# Learning nanobody design on a bacterial acylphosphatase

The target, a bacterial acylphosphatase: MSSPKSHTSLLLRISGRVQGVGFRYTMRTIANQTGITGWVRNLPDGAVEALIQGDDAALAAMKAWCREGPAFARVDQVQETLRTGEAAHESFAIRG

The starting binder, a nanobody: EVQLVESGGGLVQAGGSLRLSCVASGILSLSPAMAWYRQPPGNERDWVATILRSRTEYADSVKGRFTVSRDNAKNTLYLQMNSLEPEDTATYYCWDIILRIWGQGTLVTVSS

Co-folded model of the target and the binder:
């Protein structure tokens, strides 16, 4: 049996009270569980930015989680942008 | 051995409804991240819907007509399909996102 055969890259910008609440670390846990690769970082303006790569089902699971975030987060908005031509990442990394 | 078994497929007229089930065996609880895919005749498998615990996402082509749900006590994932169209004809598969296993599929045929 083979996994689904799509590769899509999405750039997410997550705004609200989303830094200092374990957002990035919980995202990495979910990414590893679902097979998503890419990276996540804190932005200077208080938002969290992530590049997520995976099949449609996995990306949908991550997006569903990001709308809520971890327990003490308040997620005001999740903006997504399709990224074409993005090189495949081999893991999911926290970048600041 | 963990297995996923779909059921509930069959022949239905356009406008009708079907409820598909996907029962997981060989595990103590259904994975929190599950999905439905479908494979129309002669085509590749297309994503239909995802559930993460209680939160759901749907492909645009099925929004408002299909509803995914879960019953953790029965280790069962459901797909309620309403307002069926001939274009919904496909073999439907459940997919465990975490364990990365497919079910066997159940055929849905929607006649005009």
């Amino acid at each position: 049996m083979s996994s689904p055969k799509s590769h899509t890259s999405l750039l997410l910008r997550i705004s609200g009270r989303v830094q200092g609440v374990g957002f990035r670390y919980t995202m990495r846990t979910i990414a590893n569980q679902t097979g998503i690769t890419g990276w996540v970082r804190n932005l200077p303006d208080g938002a969290v930015e992530a590049l997520i790569q995976g099949d449609d089902a996995a990306l949908a699971a991550m997006k569903a989680w990001c709308r809520e975030g971890p327990a003490f987060a308040r997620v005001d908005q999740v903006q997504e942008t399709l990224r074409t031509g993005e090189a495949a990442h081999e893991s999911f990394a926290i970048r600041g | 051995e963990v297995q996923l078994v779909e059921s509930g497929g069959g022949l239905v007229q356009a406008g009708g409804s079907l409820r598909l089930s996907c029962v997981a065996s060989g595990i103590l609880s259904l994975s929190p991240a599950m999905a439905w895919y479908r494979q129309p005749p002669g085509n590749e498998r297309d994503w239909v819907a995802t559930i993460l615990r209680s939160r759901t996402e749907y492909a645009d082509s099925v929004k408002g007509r299909f509803t995914v749900s879960r019953d953790n006590a029965k280790n069962t994932l459901y797909l309620q399909m309403n307002s069926l169209e001939p274009e919904d004809t496909a073999t439907y598969y459940c997919w465990d996102i975490i364990l990365r296993i497919w079910g066997q599929g159940t055929l849905v045929t929607v006649s005009s």

The site is mostly helical. Target A57, A58, A60, A61 and A64 form a patch of small hydrophobic side chains beside target I30, T34 and W65. Polar and charged target residues, including Q33, D55, D56, K63, R67 and E68, lie around it.

All structures and binding outcomes here come from computation, not measurement. Numbering runs sequentially along each chain rather than following an antibody scheme. Residues belong to the binder unless marked as the target's.

## 1. R55N

Problem: Is R55N, in CDR2, likely to strengthen binding?

Solution: No, it is predicted to weaken it. R55 lies against target E68 and forms a salt bridge with it. Asparagine hydrogen-bonds to that glutamate and to the backbone of target A64, but it carries no charge. In this setting, the new bonds apparently do not repay the lost ion pair. The starting design remains the best design so far.

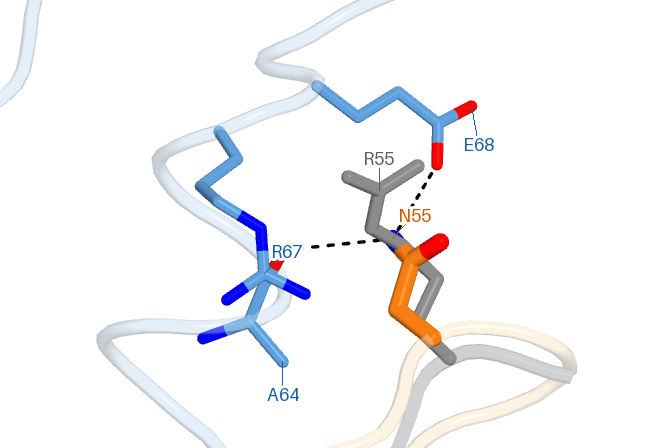
R55N beside target A64, R67 and E68, with the old side chain in gray, the new one in orange and target residues in blue. Dashes in these pictures mark polar contacts in a single prediction; only those that persist from model to model count as bonds in the text.

## 2. L52R

Problem: What's L52R, also in CDR2, likely to do to binding?

Solution: Diminish it sharply, the prediction says. L52 rests on target A61 and W65, whereas the arginine variant has no reliable placement on the target. A long, charged side chain probably suits this hydrophobic spot poorly, since burying a charge means stripping away its water.

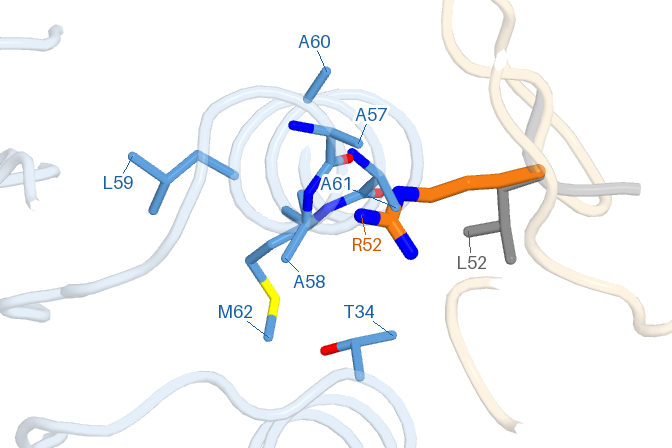
L52R laid onto the earlier design's pose, near target T34, A57, A60 and A61.

## 3. R100Q

Problem: Could R100Q, in CDR3, weaken the interaction with the target?

Solution: Yes, a large loss is predicted. R100 only grazes target S3, Q33, T34 and G35, yet with glutamine the model finds no convincing complex. Such light contacts do not explain so large an effect.

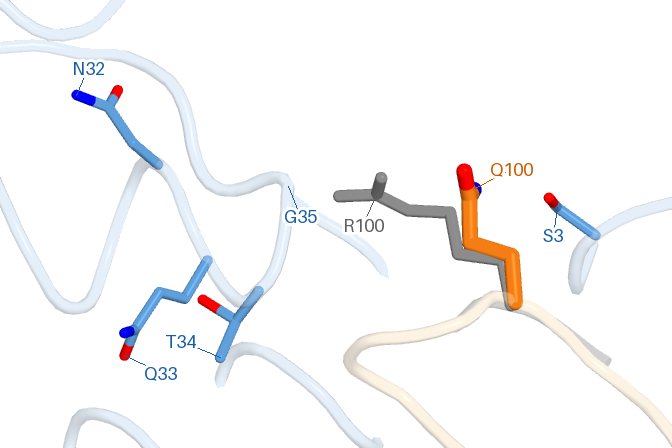
R100Q overlaid on the earlier pose, near target S3, Q33, T34 and G35.

## 4. L52I and R55E

Problem: Should I expect L52I with R55E to boost binding?

Solution: No, expect a steep decline. The variant's position on the target becomes uncertain. Glutamate puts a negative charge where R55 pairs with target E68, which may cause repulsion. Isoleucine branches closer to the backbone than leucine and may fit target A61 and W65 differently. Either mutation could be responsible.

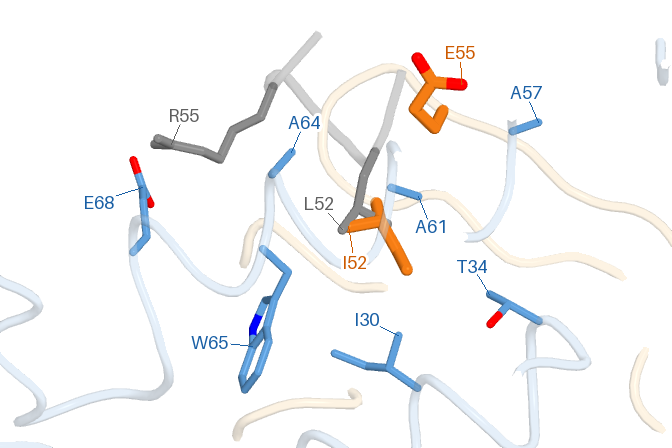
L52I and R55E with target A61, A64, W65 and E68.

## 5. E57M, W95H and R100H

Problem: Are E57M, W95H and R100H together likely to strengthen binding?

Solution: No, they are predicted to weaken it greatly. No dependable binding geometry emerges. In CDR2, methionine cannot reproduce the salt bridge from E57 to target R67. In CDR3, histidines replace both the broad W95 ring, which lies against target S3 and P4, and R100. The three effects cannot be separated.

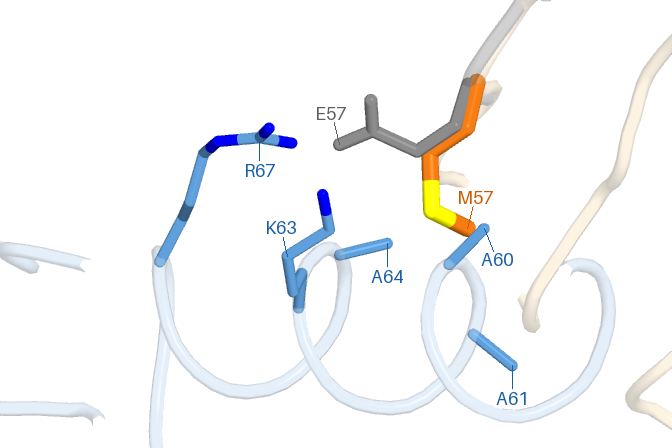
E57M overlaid on the earlier pose, near target A60, A64 and R67.

## 6. T56Y

Problem: What's T56Y, in CDR2, likely to do to binding?

Solution: It is expected to diminish it severely. T56 just brushes target R67, and the tyrosine variant cannot be placed with confidence. The contacts offer little explanation, though trading a small, branched side chain for a large ring might disturb the loop.

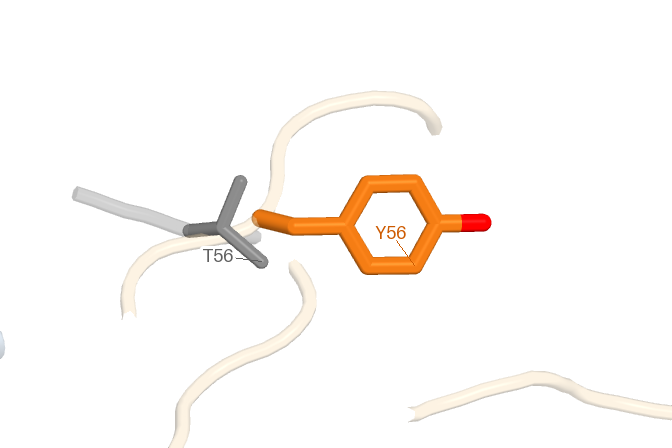
T56Y, with no target residue close enough to be drawn.

## 7. E57Y and I97Y

Problem: Could E57Y with I97Y weaken the interaction with the target?

Solution: Yes, the computed interaction is far weaker. E57 lies over target A60 and A64 and pairs with target R67, while I97 in CDR3 nestles against target T34 and A57. With both tyrosines, the complex is poorly defined. Lost charge, added bulk or both may be the cause.

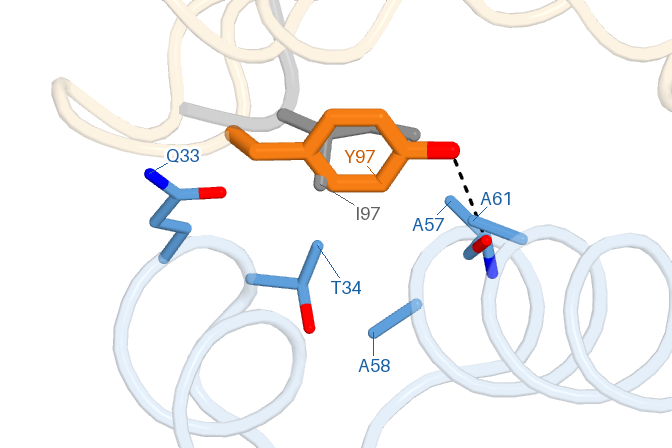
I97Y among target Q33, T34, A57, A58 and A61.

## 8. L99K

Problem: Should I expect L99K, in CDR3, to boost binding?

Solution: Yes, a boost is predicted. Neither leucine nor lysine touches the target consistently, so contacts do not account for it. Lysine may simply suit a water-facing position better. L99K is carried forward in the best design so far.

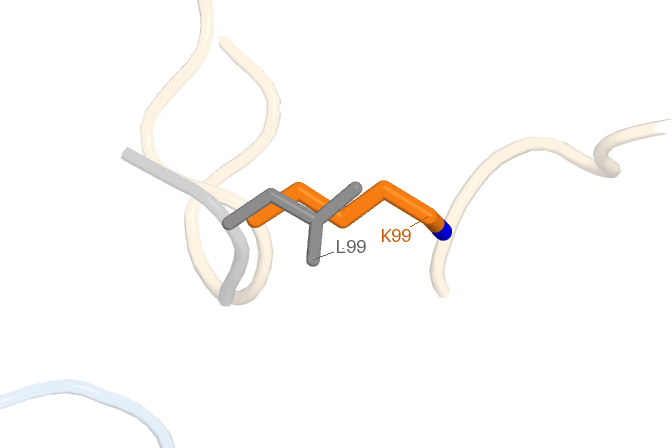
L99K, with no target residue near enough to appear.

## 9. I97Y

Problem: Is I97Y, this time alone, likely to strengthen binding?

Solution: No, modelled binding is much weaker. I97 fits against target T34, A57 and A58, and tyrosine leaves the binder without a clear docking position. Because E57 is intact, this variant shows that I97Y is enough to cause a large predicted loss. The ring may be too bulky here.

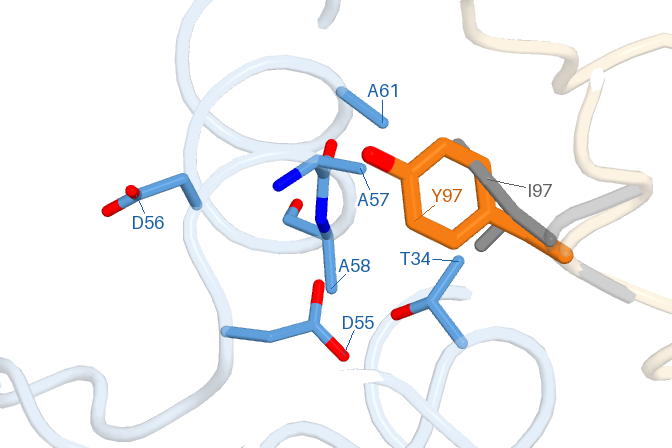
I97Y laid onto the earlier pose, near target T34, A57 and A58.

## 10. I97F and I98V

Problem: What are I97F and I98V likely to do to binding?

Solution: Diminish it greatly, according to the model. No trustworthy arrangement of the two proteins appears. Phenylalanine lacks tyrosine's hydroxyl, which hints that the ring itself fits poorly against target T34, A57 and A58. However, I98, which skims target Q33, also changes and may share the blame.

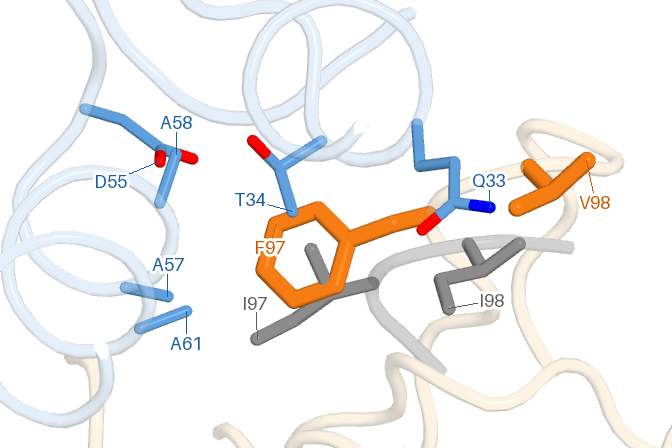
I97F and I98V with target Q33, T34, A57 and A58.

## 11. A35I, I97L and R100T

Problem: Could A35I in CDR1, with I97L and R100T, weaken the interaction?

Solution: Yes, it is predicted to be far weaker. The binder settles in a different pose. Where A35 grazes target A57, I35 leans on target A61, and T100 hydrogen-bonds to target Q33. L97, though, only skims target I30, Q33 and T34, without the close fit of I97. New contacts need not mean a better interface, and no single mutation can be blamed.

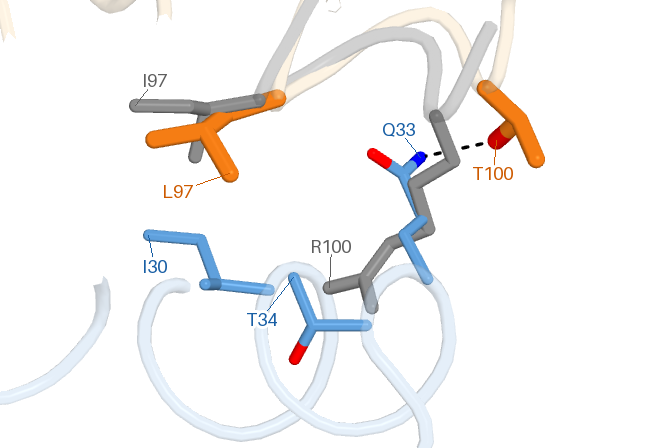
I97L and R100T near target I30, Q33 and T34, with the old binder laid onto the new pose.

## 12. R100Q

Problem: With K99 now next door, should I expect R100Q to boost binding?

Solution: No, expect a large decline again. R100 makes only glancing contact with target S3, T34 and G35, but replacing it leaves the complex unresolved. A neighbouring positive charge apparently cannot stand in for this arginine.

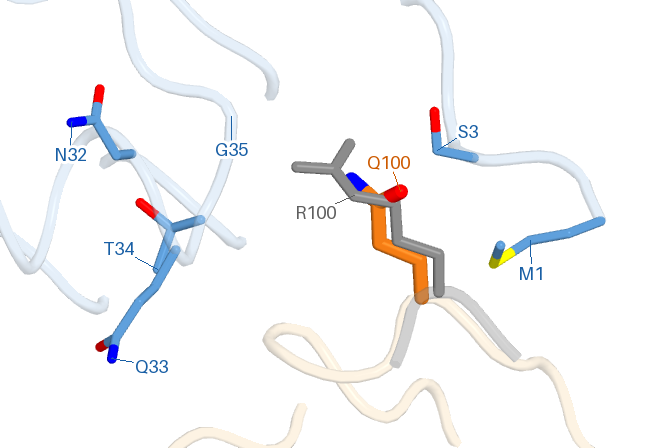
R100Q with target M1, S3, Q33, T34 and G35.

## 13. R100L

Problem: Is R100L likely to strengthen binding?

Solution: No, predicted binding falls sharply. Leucine offers a hydrophobic side chain where arginine brushes target S3, T34 and G35, and no reliable pose results. A nonpolar replacement thus fails as the polar glutamine does.

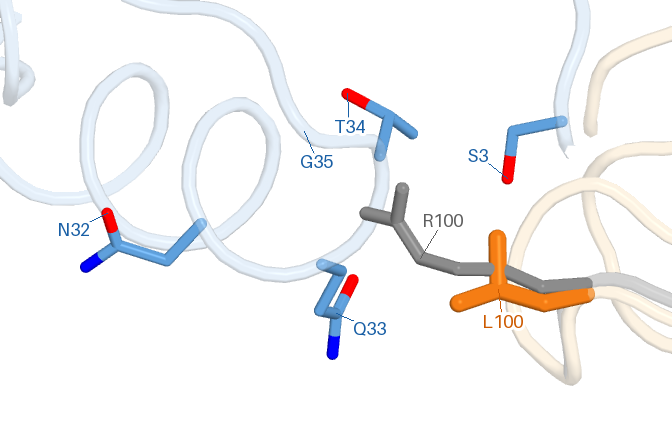
R100L overlaid on the earlier pose, near target S3, T34 and G35.

## 14. R100N

Problem: What's R100N likely to do to binding?

Solution: A severe loss is expected. With the short, neutral asparagine, the binder again has no clear place on the target. The series suggests that arginine's charge, reach or both matter, although its faint contacts cannot show why.

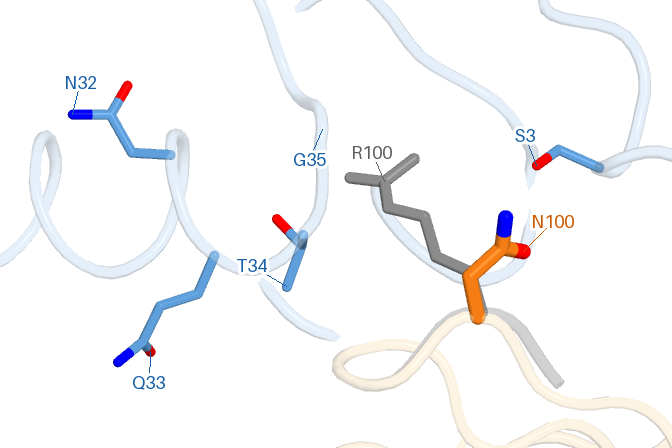
R100N laid onto the earlier pose, beside target S3, Q33, T34 and G35.

## 15. T50S

Problem: Could T50S, in CDR2, weaken the interaction with the target?

Solution: Unlikely; it is predicted to strengthen it. Serine keeps threonine's hydrogen bond to the backbone of target A57 and its contact with target A60 and A61. Elsewhere, R100 gains a salt bridge with target D55. Dropping a methyl group while keeping the hydroxyl may let the binder settle more comfortably on the alanine patch. T50S joins L99K in the best design so far.

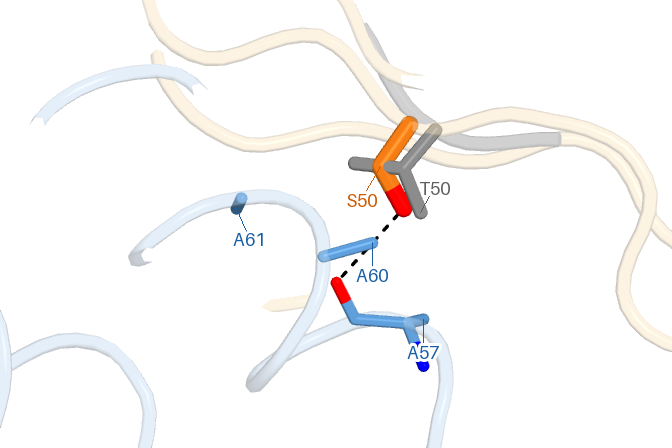
T50S facing target A57, A60 and A61.

## 16. E57G and R100Q

Problem: Should I expect E57G with R100Q to boost binding?

Solution: No, expect a steep drop. The mutations remove the charges that pair E57 with target R67 and R100 with target D55, and no convincing complex remains. Since R100Q alone is very damaging in earlier variants, the cost of the glycine is unknown.

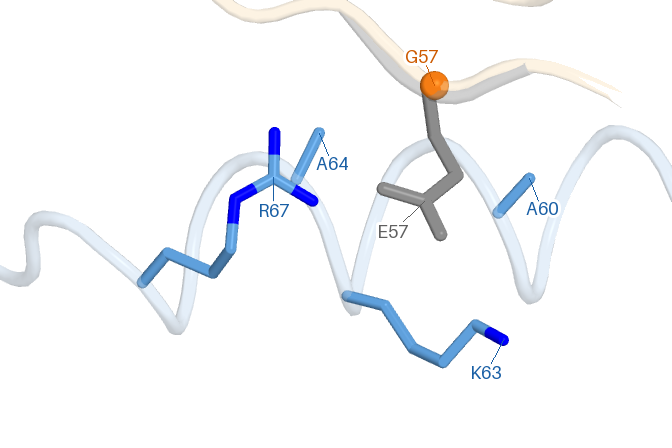
E57G overlaid on the earlier pose, near target A60, K63, A64 and R67.

## 17. L52F and R53N

Problem: Are L52F and R53N, both in CDR2, likely to strengthen binding?

Solution: Yes, stronger binding is predicted. F52 meets the same target residues as L52, namely I30, A61 and W65, and its flat ring may cover them more fully. Position 53 has no lasting target contact before or after, but an indirect contribution cannot be excluded. The gain comes even though R100 loses its salt bridge with target D55. Both mutations are carried forward.

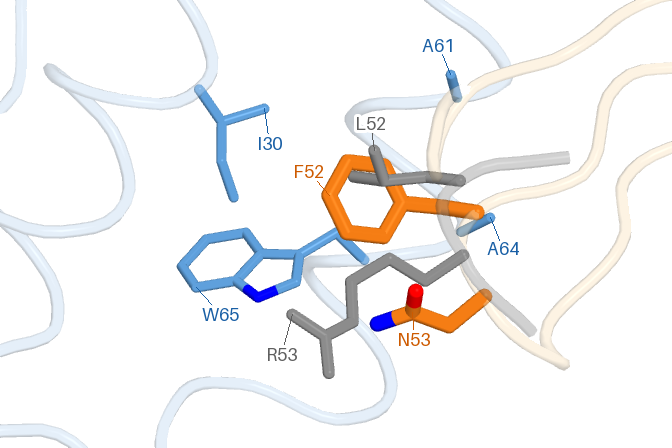
L52F and R53N with target I30, A61, A64 and W65.

## 18. L28I, R55N and T56V

Problem: What are L28I, R55N and T56V likely to do to binding?

Solution: Enhance it, the prediction says. N55 gives up the salt bridge with target E68 and hydrogen-bonds to the backbone of target A64. The backbone of V56 forms a hydrogen bond with target R67, and F52 now reaches target A64. Position 28, in CDR1, makes no steady contact in either form. Meanwhile, Y37 and W95 lose touch with target P4, and W102 with target M1.

R55N alone is unfavorable in the starting design, so its effect may depend on its neighbours, or the other mutations may outweigh it. CDR2 perhaps sits more snugly along the helix, but no single mutation earns the credit. All three enter the best design so far.

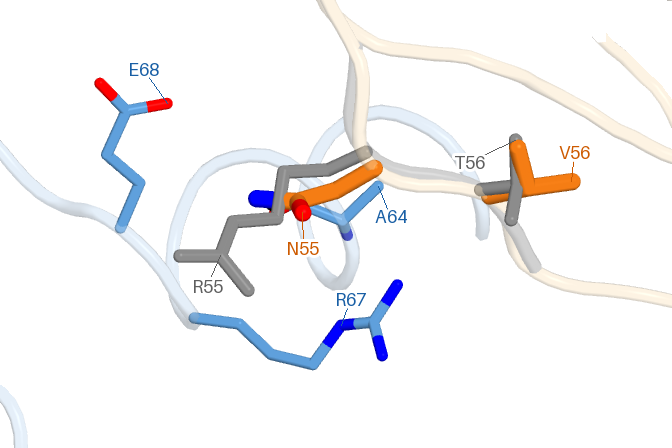
R55N and T56V beside target A64, R67 and E68.

## 19. F52Y

Problem: Could F52Y weaken the interaction with the target?

Solution: Unlikely; it is expected to stay similar. Tyrosine keeps contact with target I30, A64 and W65 but loses target A61. N55 exchanges its hydrogen bond to the backbone of target A64 for one to target E68. These shifts seem to balance out, and F52 is retained.

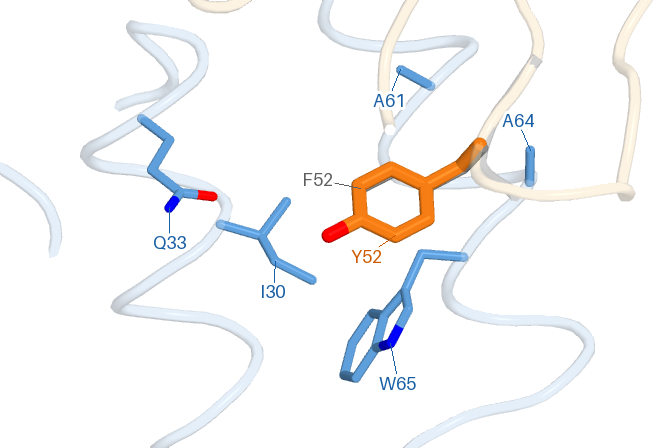
F52Y among target I30, Q33, A61, A64 and W65.

## What this target wants

The best design overall is variant 18, which carries L28I, T50S, L52F, R53N, R55N, T56V and L99K. It is predicted to bind far better than the start, and its interface is modelled with confidence.

Its sequence: EVQLVESGGGLVQAGGSLRLSCVASGIISLSPAMAWYRQPPGNERDWVASIFNSNVEYADSVKGRFTVSRDNAKNTLYLQMNSLEPEDTATYYCWDIIKRIWGQGTLVTVSS

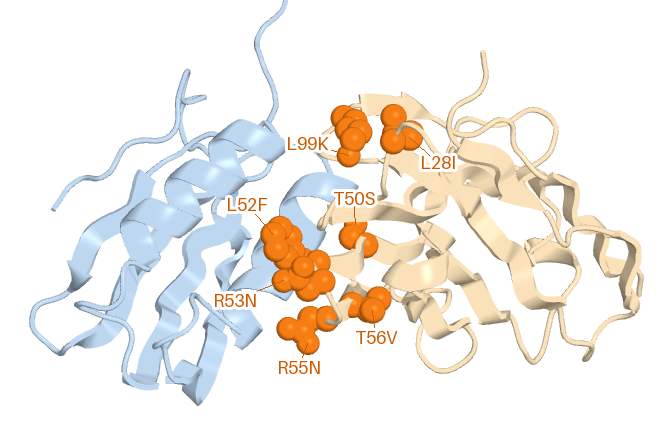
The whole final complex, with the target in pale blue, the binder in pale orange and side chains that differ from the start as orange spheres.

The predictions favor a close hydrophobic cover over the target's alanine-rich helix. Framework Y37 rests on target A57, and W47 on target D56, A57 and A60. Position 52 suits an aromatic ring, phenylalanine or tyrosine, against target I30, A64 and W65. Position 50 prefers serine to threonine, keeping a hydrogen bond to the backbone of target A57. In CDR3, I97 fits against target T34, A57 and A58, while I98 meets target Q33.

Around that core, the favored design makes polar contacts. E57 forms a salt bridge with target R67, the V56 backbone bonds to the same arginine, and N55 bonds to the backbone of target A64, although N55 succeeds only alongside other mutations. The predictions also favor K99 and R100, even though neither holds the target steadily in the final model.

They argue against arginine at 52, tyrosine at 56, aromatic rings at 97 and every tested replacement of R100. Keeping E57 is prudent too, although it is only ever changed together with other residues.